A leucine midway along a helix lies at the heart of the site considered here, on the thyroglobulin type-1 domain of insulin-like growth factor-binding protein 1 from Ictidomys tridecemlineatus. The binder is an antibody Fv. All structures and outcomes are computed, with a model judging the interface in place of any measurement.

The target sequence is: KQPCRRELYKVLERLAKAQQKAGEEIYKFYLPNCNKNGFYHSKQCETSLDGEAELCWCVYPWSGRRIPGSLEIRGDPNC

The starting design is: VH: QVQLVQSGAEVKKPGASVKVSCKAFGYTRTHIFTHWVRQAPGQGLEWVGWIDKNGYNINYAQKFQGRVTMTRDTSISTAYMELSRLRSDDTAVYYCARTSVPTLGMDIWGQGTMVTVSS VL: DIQMTQSPSSVSASVGDRVTIACRASESVGDRVNWYQQRPGKAPQLLIYAASNLLSGVPSRFSGSGSGTDFTLTINSLQPEDFATYYCQQGFFLTYTFGGGTKLEIK

The two are predicted to dock like this:
């Protein structure tokens, strides 16, 4: 139930623990892009750092797994 | 140092909508969410919802589902909260606040925006 | 939504006293409880995160404890600047709820 929201929470927990332990800012990470129902948006993008074009790709909404053969680009992969 | 600066006070009639802005100055890579929290006069804090830094992930408190919309304009580092179908018990100070790691709490707060709903 | 019950709603104490404020969650929230201080006319400020971790710059007379459903904030040797309202807040599963607040007043 709500697989994207669960993954989002786990990722944030890991980031919080890593930053607390290391004491240095973690600057490279990916937060799943979830819809309001807690499943994945078909388009996923790396979490943006100020002003950067982010890599995006297409996934199955129920699993978050990349659709084989689909476009992966910095920009709109047209999911 | 990050600072959050909110738009000015609003006076509205019942049935109207209000849109409050929250502009961020400064930078941190661990910024995750912008929250909206309100406080009616003499009352406690009430969480309204959050939107993530890119606008993809949004979570509203159940009480506000259907009446609140959170958006952001990343080009000007600004988050927005719009509350529709206002009624007198929506009178409150509305704060924006940011969550970052490691706290996963509300580390940085705006100054608050007073919204008054009266006929 | 997870309910947070905060007690007492107000407390009167003297400078130098030890004050303890409690919060109870309606279901387990692990250690996902934060504590805030709000002075009159000001925005809240984070004091403690993840139940027991003091934010940098917060005086060591503040401490937090608890896990699961029962959480406490303790102020040892109360100072005049500690007059404020205190809120607990759970953030389990990224859905947030505040307790009702505890107003701390000087005798």
């Amino acid at each position: 139930k709500q697989p994207c929201r669960r993954e989002l929470y786990k990722v944030l927990e890991r980031l919080a623990k890593a930053q607390q332990k290391a004491g240095e800012e973690i600057y490279k990470f990916y937060l799943p892009n979830c819809n309001k129902n807690g499943f994945y948006h078909s388009k996923q993008c790396e979490t943006s750092l100020d002003g950067e074009a982010e890599l995006c790709w297409c996934v199955y909404p129920w699993s978050g797994r990349r659709i084989p053969g689909s476009l992966e680009i910095r920009g709109d992969p047209n999911c | 140092q990050v600072q959050l600066v909110q738009s000015g006070a609003e006076v509205k009639k019942p049935g109207a909508s209000v849109k409050v802005s929250c502009k961020a100055f400064g930078y941190t890579r661990t910024h995750i969410f912008t929250h909206w929290v309100r406080q009616a006069p003499g009352q406690g804090l009430e969480w309204v919802g959050w939107i993530d830094k890119n606008g993809y992930n949004i979570n509203y408190a159940q009480k506000f589902q259907g009446r609140v919309t959170m958006t952001r304009d990343t080009s000007i580092s600004t988050a927005y909260m719009e509350l529709s179908r206002l009624r007198s018990d929506d009178t409150a100070v509305y704060y924006c606040a940011r969550t970052s790691v490691p706290t996963l709490g509300m580390d940085i707060w705006g100054q608050g925006t007073m919204v008054t709903v009266s006929s | 939504d997870i309910q947070m019950t905060q007690s007492p709603s107000s407390v009167s104490a003297s400078v130098g006293d030890r004050v303890t404020i409690a919060c109870r969650a309606s279901e387990s929230v692990g250690d996902r409880v934060n504590w805030y201080q709000q002075r009159p006319g000001k925005a809240p400020q984070l004091l403690i995160y993840a139940a027991s971790n003091l934010l940098s710059g917060v005086p060591s007379r503040f401490s937090g404890s608890g896990s699961g459903t029962d959480f406490t904030l303790t102020i040892n040797s109360l100072q005049p600047e500690d007059f404020a309202t205190y809120y607990c807040q759970q953030g389990f599963f990224l859905t947030y709820t505040f307790g009702g607040g505890t107003k701390l007043e000087i005798k």

Binder residues carry the prefix H: or L: for the heavy or light chain, and target residues have none. Numbering runs sequentially along each chain. In the starting model, that leucine, L12, meets H:I32, H:F33, H:L104 and L:L94. CDR-H3 and the light chain lie along the helix, while CDR-H1 and CDR-H2 reach the neighboring loops.

## Trial 1: L:N53S

The edit L:N53S shortens a CDR-L2 residue that hydrogen-bonds to Q20. The prediction is essentially unchanged, and the edit is not kept. Serine makes the same bond, so either small polar side chain seems adequate.

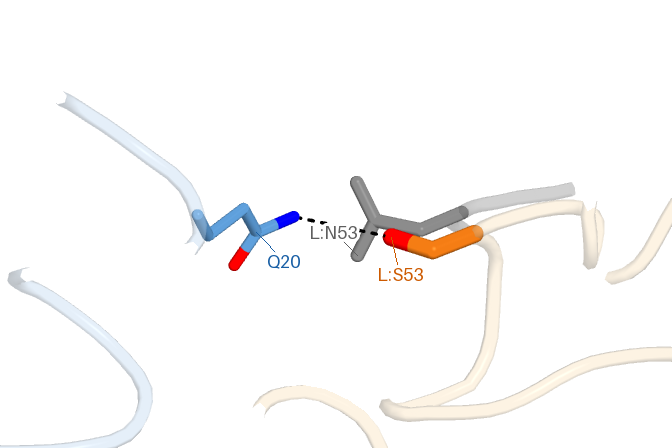
L:N53S is shown beside Q20, with the old side chain gray, the new one orange and the target blue. In every panel, a dashed line is a polar contact in that particular model; the text goes by what most predictions agree on, which may be fewer bonds.

## Trial 2: H:N57M and H:L104I

H:N57M replaces a CDR-H2 asparagine that touches L8 and hydrogen-bonds to the backbone of P32 and C34, while H:L104I alters a CDR-H3 contact with L12 and A16. The calculation is indifferent to the pair, and the starting design stays. Methionine lies against L8 and C34 and bonds to C34 through its own backbone, and isoleucine keeps the leucine's partners. The new packing may offset the lost bond to P32.

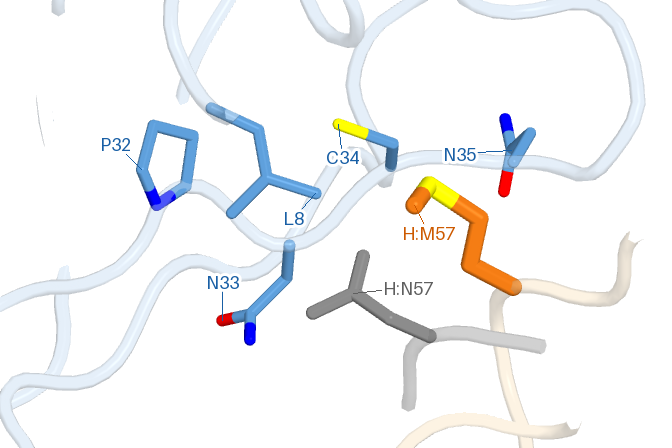
H:N57M is shown with L8, P32, N33 and C34.

## Trial 3: H:V101I

H:V101I enlarges a CDR-H3 valine resting on L15, A16 and Q19 of the helix. No predicted gain or loss follows, so valine remains. Isoleucine also reaches I26, apparently too small an addition to matter.

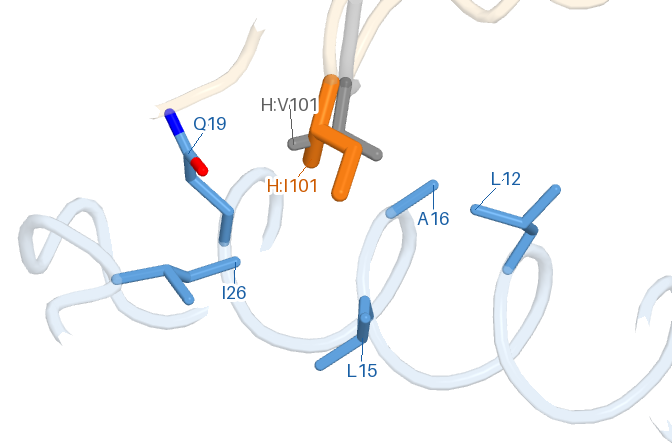
H:V101I is shown among L15, A16, Q19 and I26.

## Trial 4: H:Y56L

In CDR-H2, H:Y56L removes a ring that lies against N33 and C45. The computed result is level with the starting design, which is retained. Leucine keeps the N33 contact, suggesting that a nonaromatic side chain can serve in this pose.

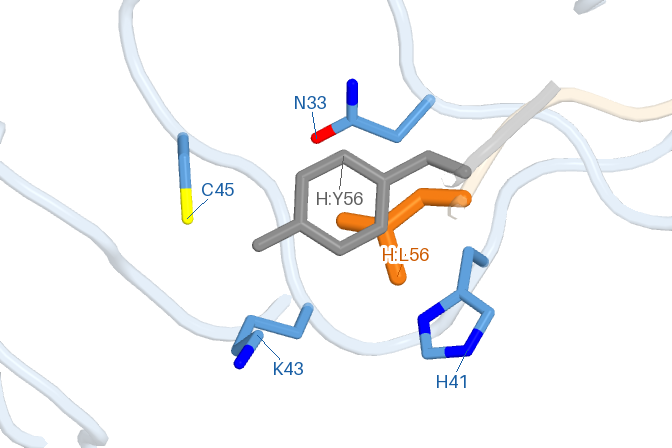
H:Y56L is shown with N33, H41, K43 and C45.

## Trial 5: H:N54H

H:N54H changes a CDR-H2 residue hydrogen-bonded to S48. The edit is neutral in the calculation and is set aside. Histidine rests on T47 and bonds to T47 and E54, probably exchanging one polar arrangement for a comparable one.

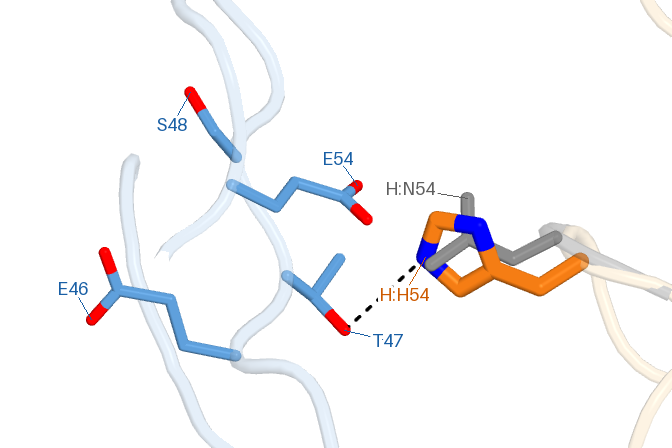
H:N54H is shown near T47, S48 and E54.

## Trial 6: H:T99Q

H:T99Q lengthens a CDR-H3 residue that has no persistent contact with the target. The edit is favored by the calculation and enters the best design so far. Glutamine makes no lasting contact either, but the binder shifts: H:K53 gains a salt bridge to E54, H:P102 reaches L15, H:T103 meets A16, and H:V101 leaves L15 and A16. The benefit is presumably indirect, perhaps through the shape of the loop.

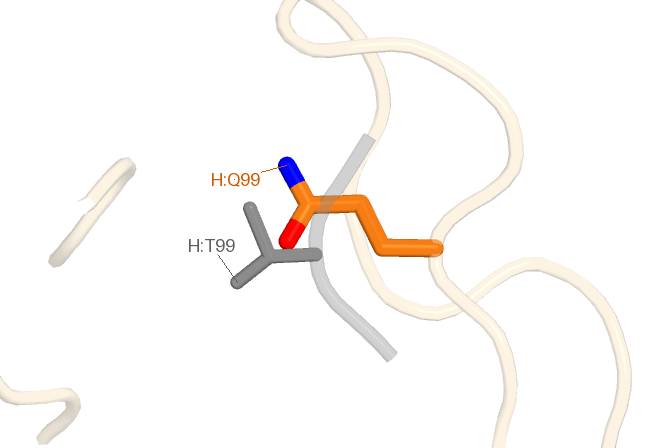
H:T99Q is shown with no target residue near enough to draw.

## Trial 7: H:Y56R

H:Y56R puts a positive charge in place of the tyrosine, which now lies against N33 and H41. The predicted loss is large, and tyrosine stays. Arginine touches C45 and forms a salt bridge with E54, with the binder in a different pose. The ion pair seems a poor substitute for uncharged packing on N33.

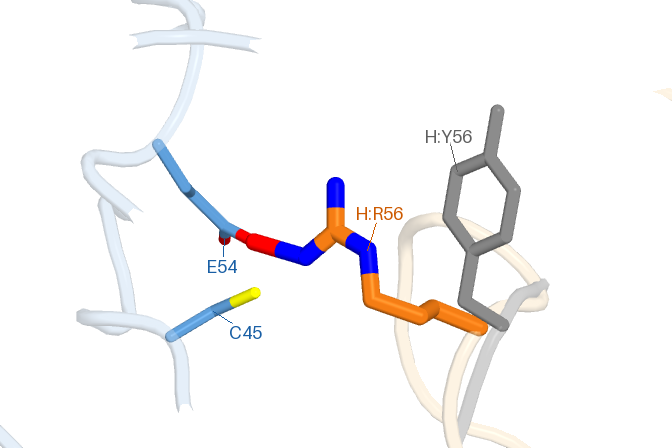
H:Y56R is shown with C45 and E54, the old binder laid onto the new pose.

## Trial 8: H:R29P and H:V101I

H:R29P removes a CDR-H1 arginine salt-bridged to E25, and H:V101I enlarges the valine now touching Q19. Together they leave the prediction about where it was, and neither is kept. Proline has no stable partner, while in a shifted pose isoleucine meets E25, and H:T30 and H:I32 reach L49. This packing may compensate for the missing salt bridge, though the two effects cannot be separated.

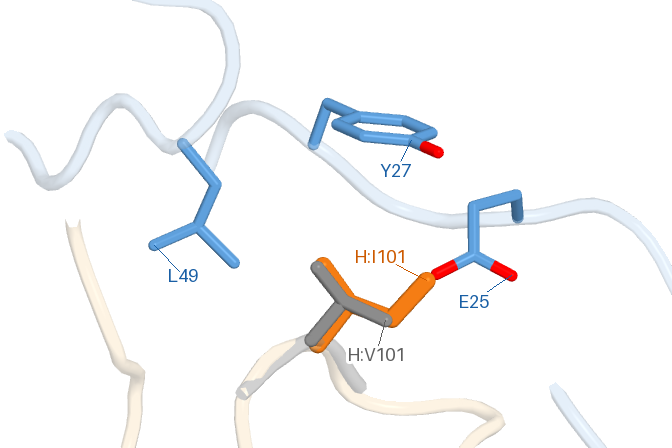
H:V101I is shown with E25, Y27 and L49, the old binder overlaid on the new pose.

## Trial 9: H:T30N

H:T30N replaces a CDR-H1 threonine that touches F29 and hydrogen-bonds to the S48 backbone. The calculation strongly disfavors it, and it is dropped. Asparagine lies against L49 instead, the pose shifts, and H:F33 loses L12. Threonine's compact pairing of methyl and hydroxyl may fit between these target loops better than an amide.

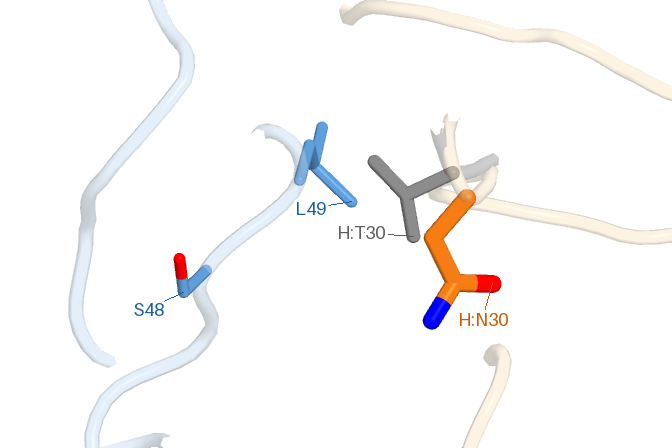
H:T30N is shown with S48 and L49, the old binder overlaid on the new pose.

## Trial 10: H:I58V

H:I58V trims a CDR-H2 residue that only grazes R5. The result is a predicted loss, so isoleucine stays. The valine backbone hydrogen-bonds to R5, and the contacts do not explain the decline.

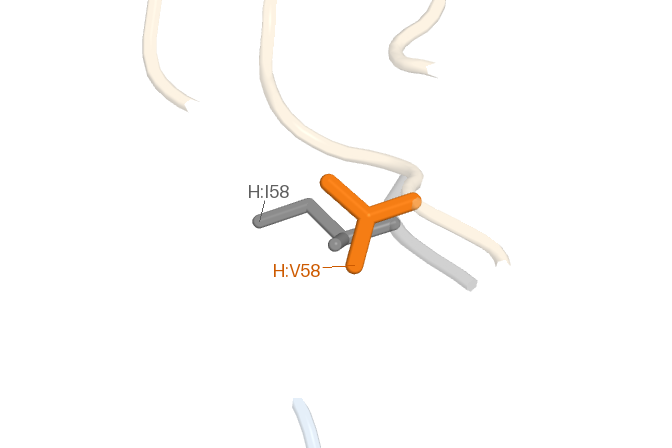
H:I58V is shown with no target residue close enough to draw.

## Trial 11: H:Y56V

H:Y56V substitutes a small branched side chain for the ring on N33 and H41. It is disfavored by the calculation and discarded. Valine touches N33 and C34 but not H41, and salt bridges from H:R29 to E25 and from H:K53 to D50 disappear. Since leucine is tolerated in the earlier pose, valine may simply be too short.

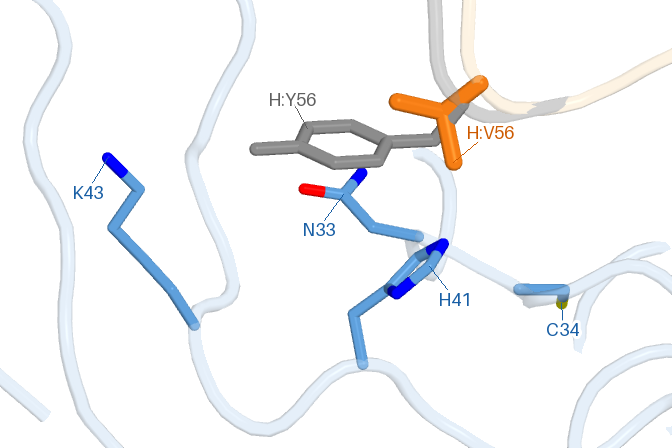
H:Y56V is shown with N33, C34, H41 and K43.

## Trial 12: H:R29L

H:R29L exchanges the arginine paired with E25 for a hydrophobic residue. A predicted loss follows, and arginine is retained. Leucine settles on Y27 and L49, while H:T30 and H:I32 both leave F29. Because the proline variant also lacks the salt bridge yet holds level, displacement from F29 may matter more than the lost charge.

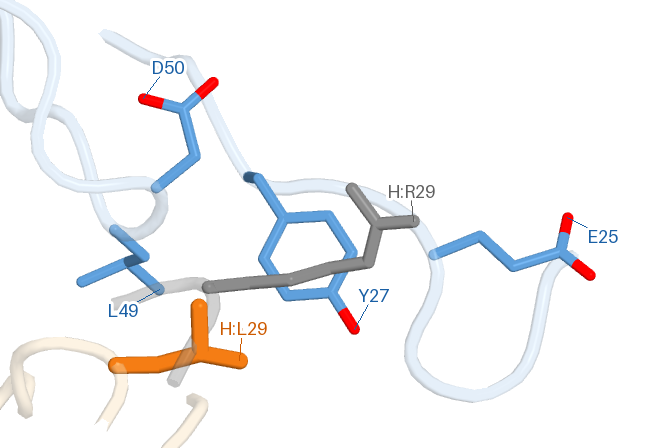
H:R29L is shown with E25, Y27, L49 and D50.

## Trial 13: H:P102Q and L:L94W

H:P102Q replaces the CDR-H3 proline on L15 and A16, and L:L94W enlarges the CDR-L3 leucine on Y9. The pair brings a predicted gain, and both join H:T99Q in the best design so far. The glutamine backbone bonds to Q19. Tryptophan covers L12 and A16 and hydrogen-bonds to E13, which also gains a salt bridge from L:R32. An indole plausibly suits this hydrophobic patch with its acidic edge, but this trial alone cannot assign the credit.

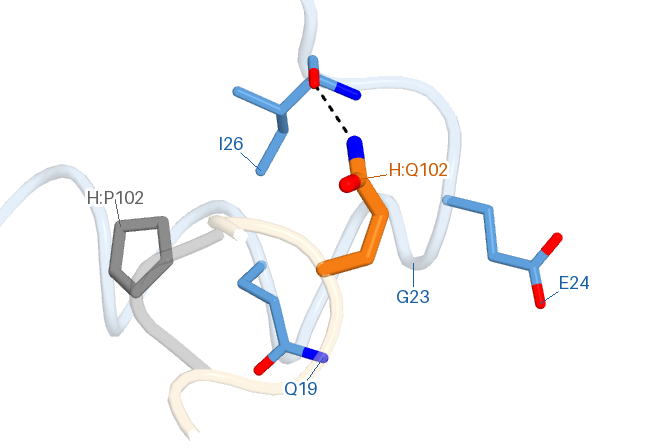
H:P102Q is shown with Q19, G23, E24 and I26, the old binder overlaid on the new pose.

## Trial 14: H:N57Y

H:N57Y introduces a ring where asparagine fits against L8 and C34 and bonds to the backbone of P32 and C34. The predicted loss is large, and the edit is rejected. The model cannot place the binder reliably, so no new contacts can be described. A rigid ring probably overfills a space that admits asparagine or flexible methionine.

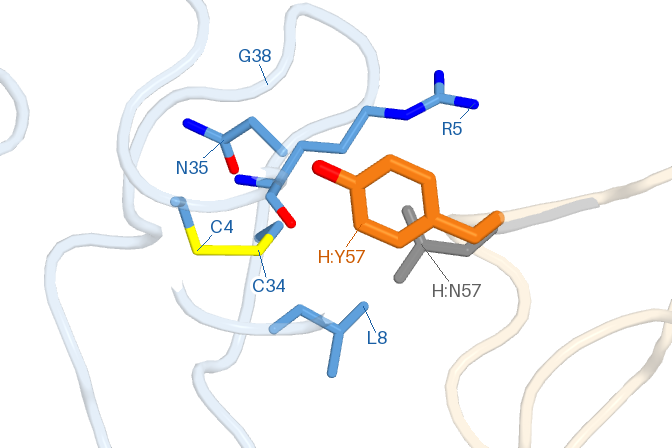
H:N57Y is shown with R5, L8, C34 and N35, the old binder overlaid on the new pose.

## Trial 15: H:F33Y

H:F33Y adds a hydroxyl to the CDR-H1 ring that rests on L12. The calculation disfavors it, and phenylalanine stays. The pose shifts, tyrosine only brushes L8 and L12, and H:N57 loses L8. A polar group is likely unwelcome against these leucines.

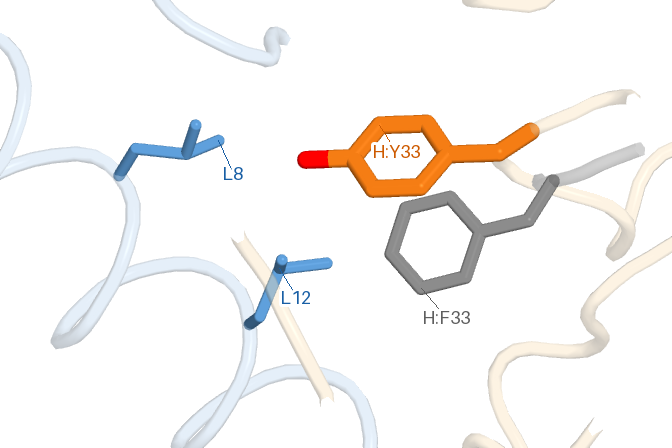
H:F33Y is shown beside L8 and L12.

## Trial 16: H:Q102H

H:Q102H alters the residue whose backbone bonds to Q19. The prediction hardly moves, and glutamine remains. Histidine both touches and hydrogen-bonds to Q19, which suggests some freedom in the choice of side chain.

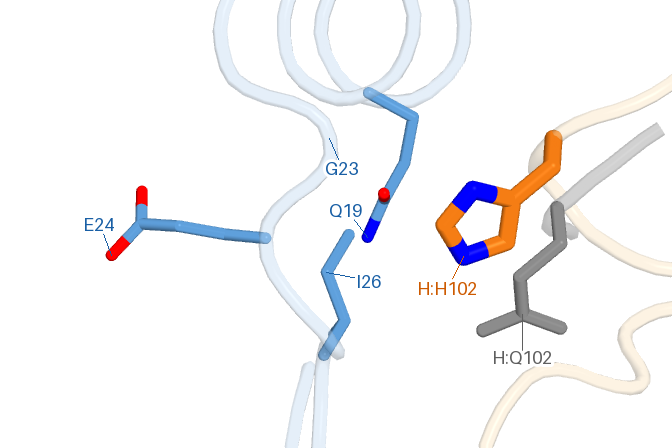
H:Q102H is shown with Q19, G23, E24 and I26.

## Trial 17: H:Q102P and L:F92Y

H:Q102P restores proline at the position bonded to Q19, and L:F92Y modifies a CDR-L3 ring that now has no lasting target contact. The computed outcome is a tie, leaving the best design so far in place. Proline returns to L15 and A16, while tyrosine finds no steady partner. Unless L:F92Y masks a loss, the gain in trial 13 probably owes more to L:W94 than to H:Q102.

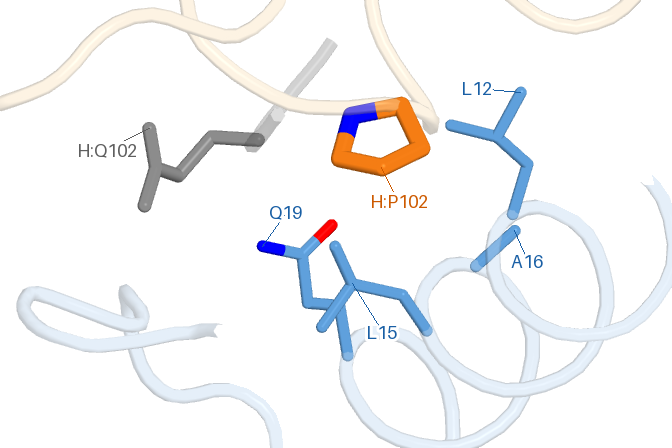
H:Q102P is shown with L12, L15, A16 and Q19, the old binder overlaid on the new pose.

## Trial 18: H:V101L

H:V101L extends the valine, which at this stage touches L15 and I26. There is a slight predicted gain, and the edit is kept. Leucine lies against I26 and F29, H:K53 regains its salt bridge to D50, and H:Q102 loses its bond to Q19. Branching farther from the backbone may help it reach the hydrophobic loop, although the neutral isoleucine edits come from earlier designs and are not directly comparable.

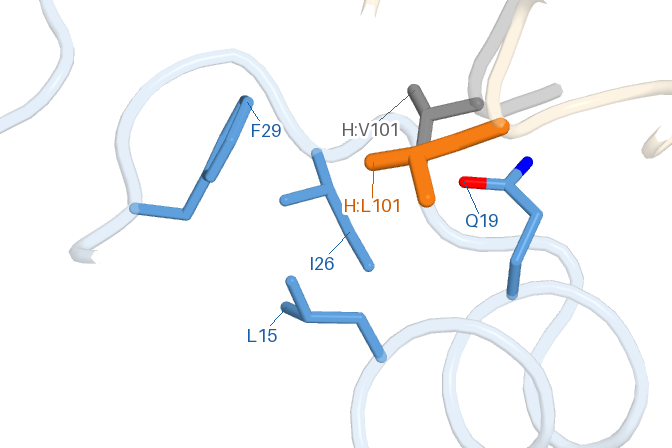
H:V101L is shown with L15, Q19, I26 and F29.

## The final design and the target's preferences

The best design overall carries H:T99Q, H:V101L, H:P102Q and L:L94W. It shows a large predicted gain over the start, with moderate confidence in the modelled interface.

Its sequence is: VH: QVQLVQSGAEVKKPGASVKVSCKAFGYTRTHIFTHWVRQAPGQGLEWVGWIDKNGYNINYAQKFQGRVTMTRDTSISTAYMELSRLRSDDTAVYYCARQSLQTLGMDIWGQGTMVTVSS VL: DIQMTQSPSSVSASVGDRVTIACRASESVGDRVNWYQQRPGKAPQLLIYAASNLLSGVPSRFSGSGSGTDFTLTINSLQPEDFATYYCQQGFFWTYTFGGGTKLEIK

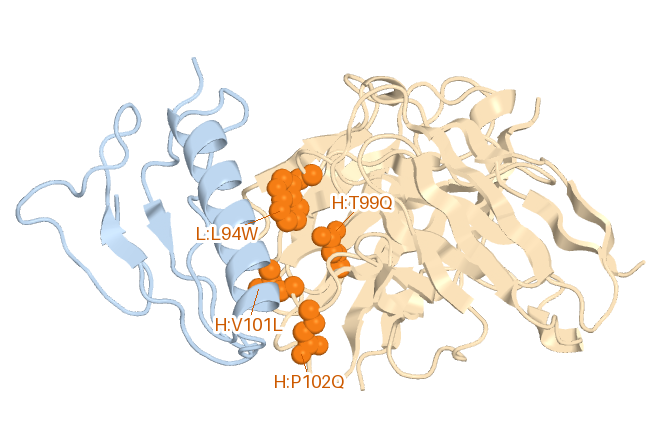
The final complex is shown with the target pale blue, the binder pale orange and the side chains that differ from the start as orange spheres.

Along the helix, the predictions favor hydrophobic cover of L12 and A16 by H:F33, H:L104 and L:W94, with E13 met by the tryptophan and by L:R32. The adjoining loop takes aliphatic side chains, H:I32 on F29 and H:L101 on I26 and F29. Glutamine at H:99 is favored without steadily touching the target.

Around N33 and C34, the calculation prefers a slender residue at H:57 that maintains bonding to the target backbone, and a sizeable uncharged one at H:56. Threonine at H:30 and isoleucine at H:58 are preferred to the alternatives tried. H:R29 and H:K53 supply positive partners for E25 and D50, while L:53, H:54 and H:102 tolerate the substitutions made.

The predictions argue most strongly against tyrosine at H:57, arginine at H:56 and asparagine at H:30. They also disfavor a hydroxyl on H:F33, valine at H:56 or H:58, and leucine at H:29.